# Shaping a minibinder against an RNA polymerase sigma factor

The target is an RNA polymerase sigma factor from the Terrabacteria group, or possibly one domain of it. Its site is mostly helical, combining nonpolar side chains with acidic and basic patches.

Target sequence: MGEEQPGSPASRDRVRFTTLWDDFGGRVFAYACRHVDHHTAQEVVSETFLVAWRRLPEVPDEALPWLLVVARNTMSNHRRTDRRRDALTEKMARIEQVAGSAPGADITVTDRAEVLAALAALTSTEREALLLTAWDGLSAAEAARVVGCSVPAMHVRLFRARRRMRTEAATESTTSTPLRVVPQPRSIR

Starting minibinder, 67 residues: MSFIDSFVDFLEALPGASPEELERRKEEAVDYVRNGGDDGDDEESRERRRFKRAVVAFFEIMSALDA

Backbone model:
Amino acid sequence: MGEEQPGSPASRDRVRFTTLWDDFGGRVFAYACRHVDHHTAQEVVSETFLVAWRRLPEVPDEALPWLLVVARNTMSNHRRTDRRRDALTEKMARIEQVAGSAPGADITVTDRAEVLAALAALTSTEREALLLTAWDGLSAAEAARVVGCSVPAMHVRLFRARRRMRTEAATESTTSTPLRVVPQPRSIR
Amino acid sequence: MSFIDSFVDFLEALPGASPEELERRKEEAVDYVRNGGDDGDDEESRERRRFKRAVVAFFEIMSALDA
């Protein structure tokens, strides 16, 4: 009996929509910011939630994947795919620069740079697949729907992303040459 | 197992994780790093500490990307 207005269809729709916004607005915005600039991302969020309002009965209980499909379609309509690619790469580079000056971190600048380098080594397709599943919390099937590929194709992208990260990290380790005395022969070879 | 292999295995286990599960995993890694975790000096201990720091770094990077 916690409803403010008992039973009306309009009241339930408003509550449902407000809940979707409160729960997922920021996550849709963050997703969009990985692909387009900040101003365009605000437009994408607004348009995505306008679609959600118009099609509220179609929004499933697991709403995030559905909302991200709409956001992706909305971004495609903006004809800014080149910006999408550049924006993510530029943001990752800026994060590396800022992280180098971060105070009091529990981790070193080198730790952060290694993970950033591993992510930057991925193709755009591999990185999107990885972020949708590892950060946005989508299953492979849900991520496949967002990007518009088959589930087997998504599994291939995730496998390639993981393999590439292992290869890039191994290459990065072998290029470090310490000036230290030779008590670490295994580290150098 | 190298820290990168462990880190990639960690990422492989995340698909379908709830926001609450992601937060729990972040807190576990942060606690490990802050509390010193395994203080051993052998290579296995060093790789474990590097793995945990990589997990923390991943969450920090992703939070910054979402900002």

Every structure and outcome here is computed rather than measured. Each trial changes the running best, initially the starting binder.

## Trial 1: R34I/R53S

Problem: Binder R34 in helix 2 and R53 in helix 3 form salt bridges with target D106 and D111, respectively. What does R34I/R53S do?

Solution: The modelled interaction gets weaker. I34 only grazes target P103 and G104, while S53 meets D111 without a charge to pair with it. Binder R50 picks up a bridge to D111, apparently too little compensation.

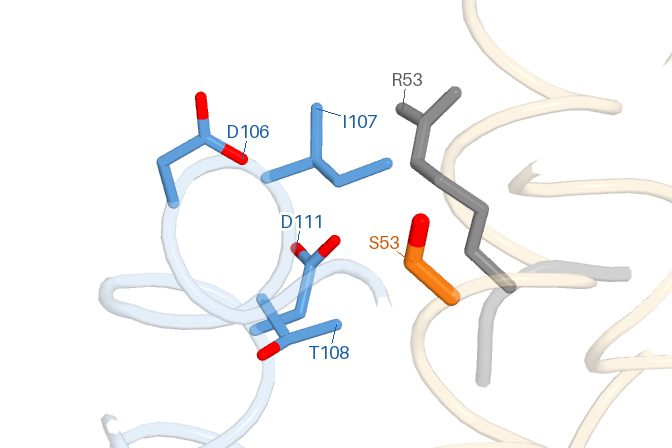
R53S near target D106, I107, T108 and D111, with the old side chain gray, the new one orange and target residues blue. The close-ups each come from a single predicted structure, whose polar contacts are dashed; the description keeps to bonds found in a majority of the models.

## Trial 2: A54R

Problem: Binder A54 in helix 3 just brushes target V115. How does the longer, positive side chain of A54R fare?

Solution: The design ranks worse. R54 lies against V115 and bridges to target D111 and E114, while binder R50 loses its bridge to E114. In this setting, the arginines may compete for acidic partners.

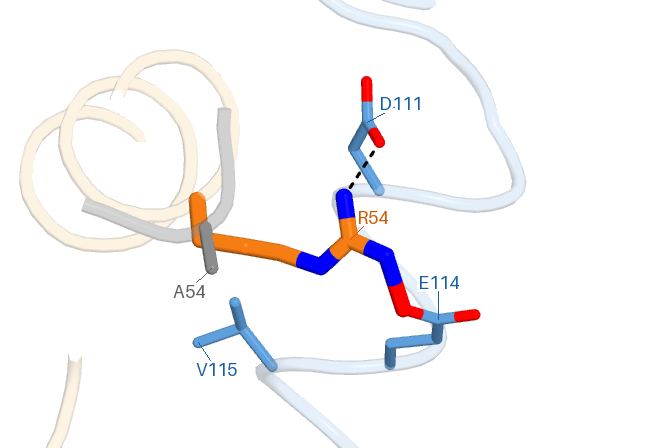
A54R with target D111, E114 and V115.

## Trial 3: P19A/V56A/M62L

Problem: Binder P19 in helix 2 grazes target R27. In helix 3, V56 rests on target I107, and M62 on target L131 and W135. What follows from P19A/V56A/M62L?

Solution: The variant is expected to be a far weaker binder, and it has no reliable placement. Poorer nonpolar packing is plausible, but no single change can be blamed.

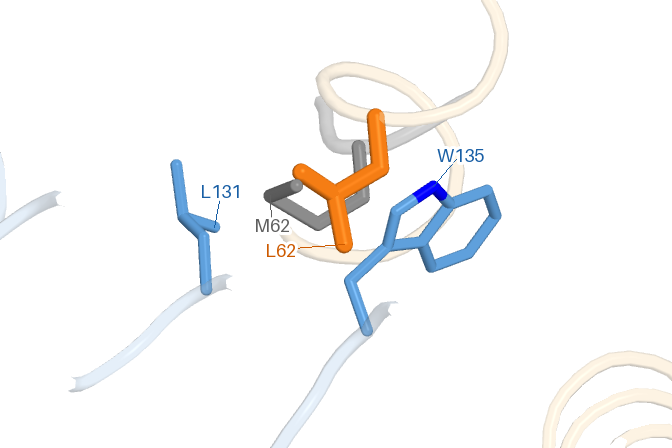
M62L with target L131 and W135.

## Trial 4: D5E/R34E/M62L

Problem: Binder D5 in helix 1 pairs with target R166, binder R34 with target D106, and binder M62 contacts target L131 and W135. What about D5E/R34E/M62L?

Solution: It ranks far worse, with an uncertain binding geometry. The M62L change shared with trial 3 suggests that branched leucine fits less well than flexible methionine, though neither trial isolates it.

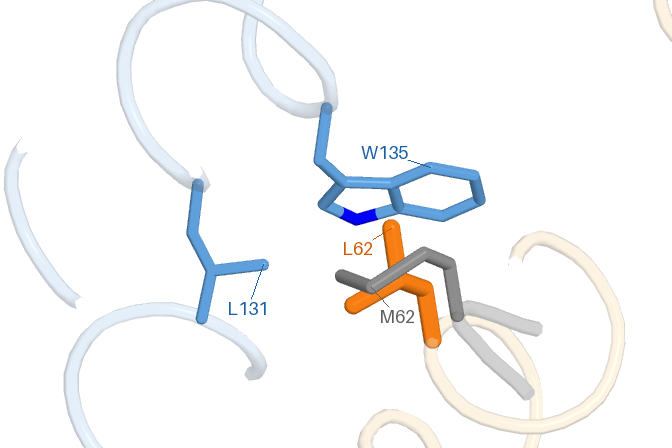
M62L beside target L131 and W135.

## Trial 5: A17T

Problem: Binder loop residue A17 lightly touches target G137. Does A17T matter?

Solution: The ranking is essentially unchanged, so the running best stays. T17 makes no lasting target contact, and its hydroxyl presumably adds little.

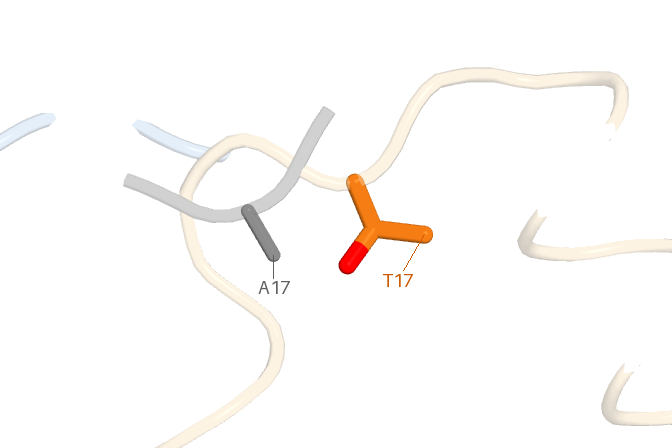
A17T, with no target residue near enough to draw.

## Trial 6: F3Y/V8T/L11V

Problem: In binder helix 1, F3 grazes target E114, V8 lies against target R162 and R166, and L11 contacts target L130, A134 and M165. How does F3Y/V8T/L11V compare?

Solution: The modelled interaction gets weaker. Y3 gains a hydrogen bond to E114 and T8 keeps both neighbours, but the shorter V11 retains only L130. Lost nonpolar contact may outweigh the new bond.

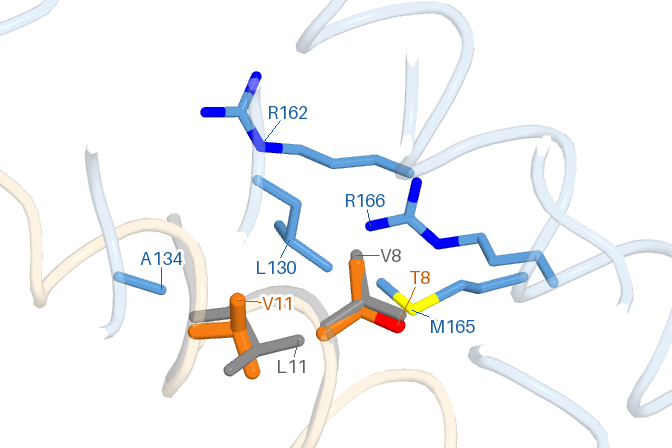
V8T/L11V with target L130, A134, R162, M165 and R166.

## Trial 7: A67Q

Problem: The binder's terminal A67 hydrogen-bonds through its backbone to target K91. What does A67Q bring?

Solution: It ranks about the same and is not kept. Q67 instead skims target F29, C33 and H38, and binder R34 loses its bridge to target D106. Neither lost bond seems decisive.

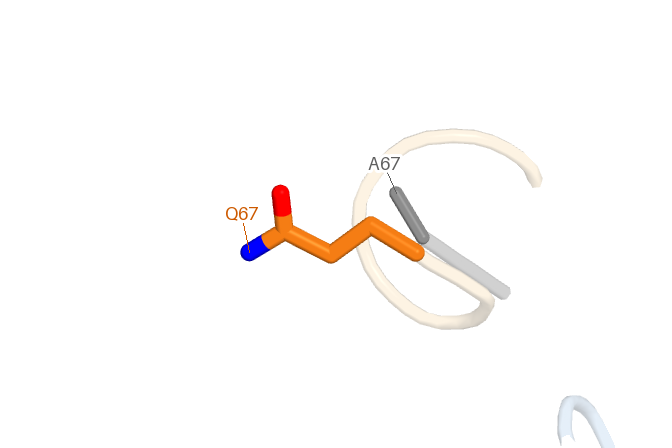
A67Q, with no target residue within drawing range.

## Trial 8: V33F/E43L

Problem: Binder V33 in helix 2 rests against target D106, while E43 in helix 3 has no consistent target partner. Where does V33F/E43L rank?

Solution: It ranks worse, and its position on the target is uncertain. The ring might crowd the target's loop, or leucine might be poorly suited to position 43, but no dependable contacts settle this.

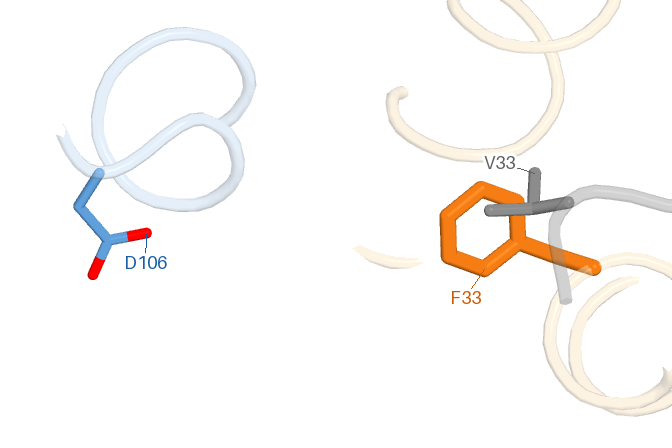
V33F with target D106.

## Trial 9: A13E/P15A

Problem: Binder A13 in helix 1 makes no stable target contact, and P15 in the following loop sits on target T133. What is the effect of A13E/P15A?

Solution: The design ranks better and becomes the running best. E13 has no steady partner, and A15 only brushes target T133 and L138, so contacts do not explain the gain. Removing proline may let the loop relax.

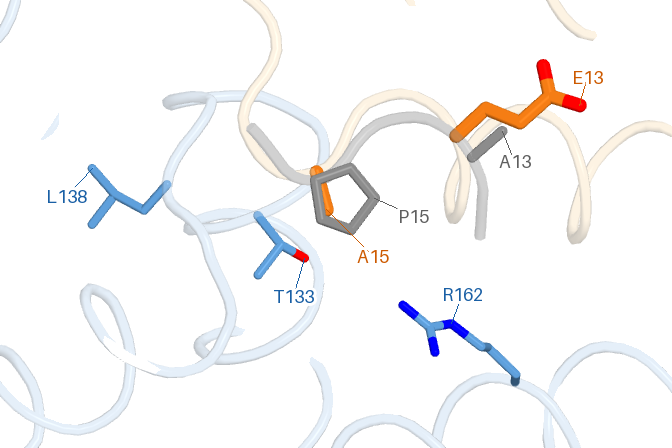
A13E/P15A with target T133, L138 and R162.

## Trial 10: V8E/L11I/D66I

Problem: Binder V8 now contacts target R162, M165 and R166, and binder L11 meets target L130, A134 and M165. D66 in binder helix 3 touches target A30 and hydrogen-bonds to W135. How does V8E/L11I/D66I fare?

Solution: The modelled interaction gets far weaker, leaving no trustworthy pose. Possible causes include charge at a packed position, altered branching at position 11 and removal of a hydrogen-bond acceptor.

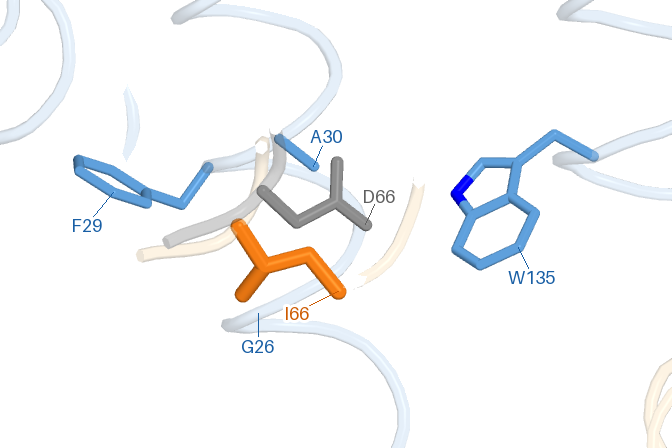
D66I with target G26, F29, A30 and W135.

## Trial 11: L11F/A17L/L65A

Problem: Binder L11 contacts target L130, A134 and M165, and binder A17 grazes target G137. L65 in binder helix 3 nestles among target L88, K91, M92 and I95. What does L11F/A17L/L65A do?

Solution: A far weaker binder is expected, and it cannot be placed with confidence. Alanine probably cannot fill the space L65 occupies, though the two enlarged side chains may also contribute.

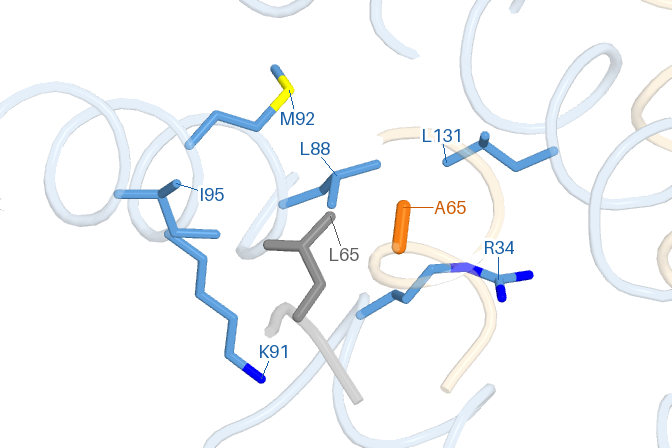
L65A, laid onto the earlier design's pose, with target R34, L88, K91, M92, I95 and L131.

## Trial 12: A54R

Problem: Binder A54 still only brushes target V115. What does A54R do in a design carrying A13E/P15A?

Solution: The modelled interaction gets stronger, and the change is carried forward. R54 lies against V115 and takes over binder R50's bridge to target E114, this time without bridging to D111. Binder G16 gains a backbone hydrogen bond with target T133 and binder L22 reaches target W135, while binder L65 leaves target L88. The altered loop may permit a seating that suits arginine, so a change's value can depend on its background.

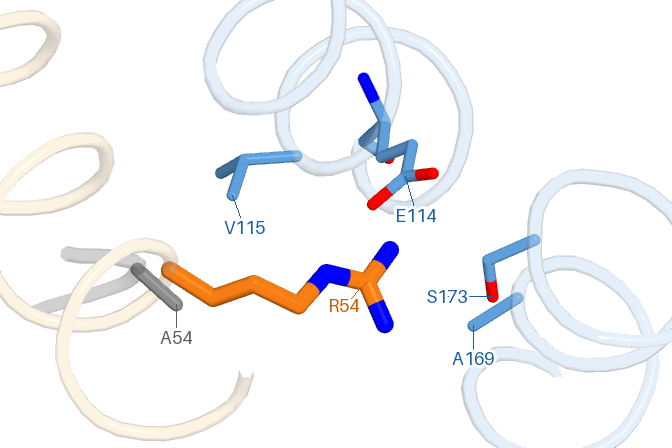
A54R with target E114, V115, A169 and S173.

## Trial 13: R54F/E60Y

Problem: Binder R54 pairs with target E114 and touches V115. Also in helix 3, E60 bridges to target R112, contacts I107 and hydrogen-bonds to the G104 backbone. What happens with R54F/E60Y?

Solution: It ranks far worse. F54 still meets E114 and V115, and Y60 meets target P103, I107 and R112, but both salt bridges vanish, as does binder G16's bond to target T133. Rings seem poor substitutes for charge pairs here, even with binder R50 returning to E114.

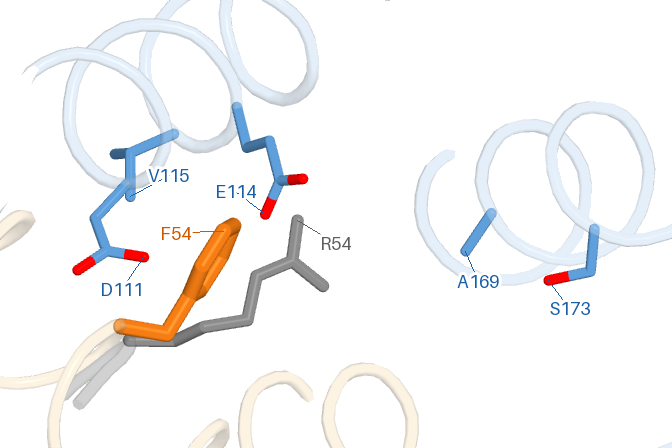
R54F with target D111, E114, V115, A169 and S173.

## Trial 14: A15S/K26Y/R34E

Problem: Binder A15 skims target T133 and L138. In helix 2, K26 has no regular target contact and R34 bridges to target D106. How does A15S/K26Y/R34E compare?

Solution: It is expected to be a stronger binder and becomes the running best. S15 extends its light contacts to target S139 and A140, while Y26 and E34 have no steady partners. Binder P19 settles against target R27, but binder E60 and D66 lose packing against target I107 and W135, respectively. These contacts offer no clear explanation, though the D106 bridge appears dispensable.

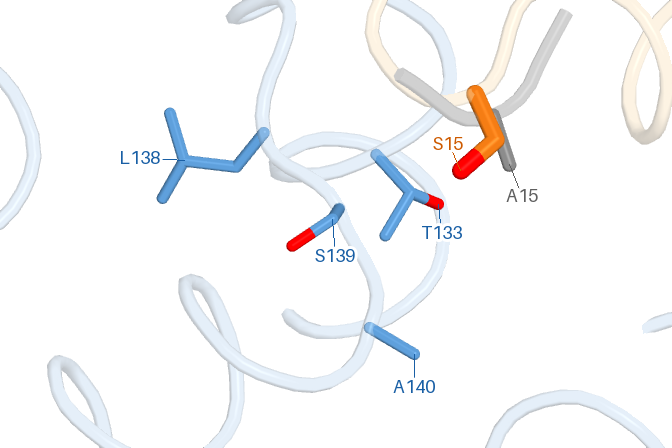
A15S with target T133, L138, S139 and A140.

## Trial 15: L11F

Problem: Binder L11 now rests on target A134 and M165. What does L11F do alone?

Solution: The modelled interaction gets weaker. F11 keeps M165 but trades A134 for target L130. Binder V8 and R54 gain contact with target M165 and D111, respectively, while binder A57 loses target V115. The bulkier ring probably shifts how the binder sits.

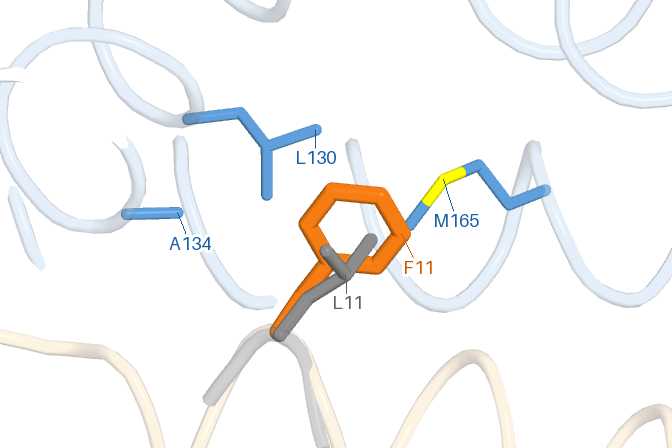
L11F with target L130, A134 and M165.

## What this target wants from a binder

The overall best comes from trial 14 and carries A13E/P15S/K26Y/R34E/A54R. It ranks far better than the start, with a confidently predicted interface.

Final sequence: MSFIDSFVDFLEELSGASPEELERRYEEAVDYVENGGDDGDDEESRERRRFKRRVVAFFEIMSALDA

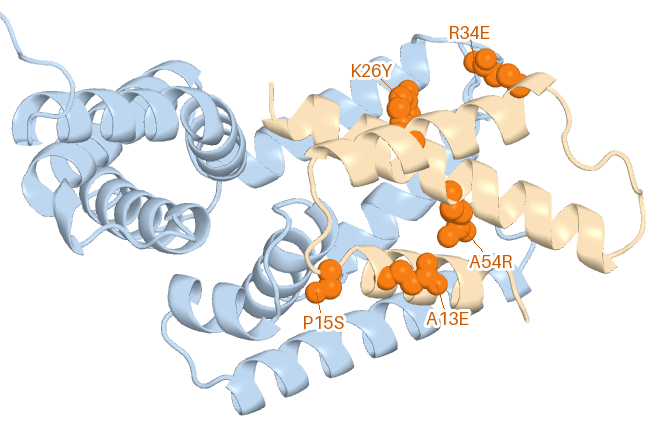
The final complex, target pale blue and binder pale orange, with side chains that differ from the start as orange spheres.

The predictions favor a nonpolar face on binder helix 3, where V56, F58, F59, I61, M62 and L65 cover target I107, V115, L131, W135 and the patch around I95. In helix 1, binder I4, V8 and L11 provide packing, with leucine preferred to phenylalanine at position 11.

Around that core, the favored design pairs charges: binder D5, D9, E12 and E60 face target R166, R162 and R112, while binder R53 and R54 face target D111 and E114. Arginine at 54 helps only once A13E/P15A is present. Binder D66 accepts a hydrogen bond from target W135, and the better designs have alanine or serine at loop position 15.

The predictions argue against trading the charges at binder 53, 54, 60 or 66 for neutral groups, shrinking V56 or L65, or replacing L11 or M62. Apart from L11F, these cautions come from combined changes, so each position's share remains uncertain.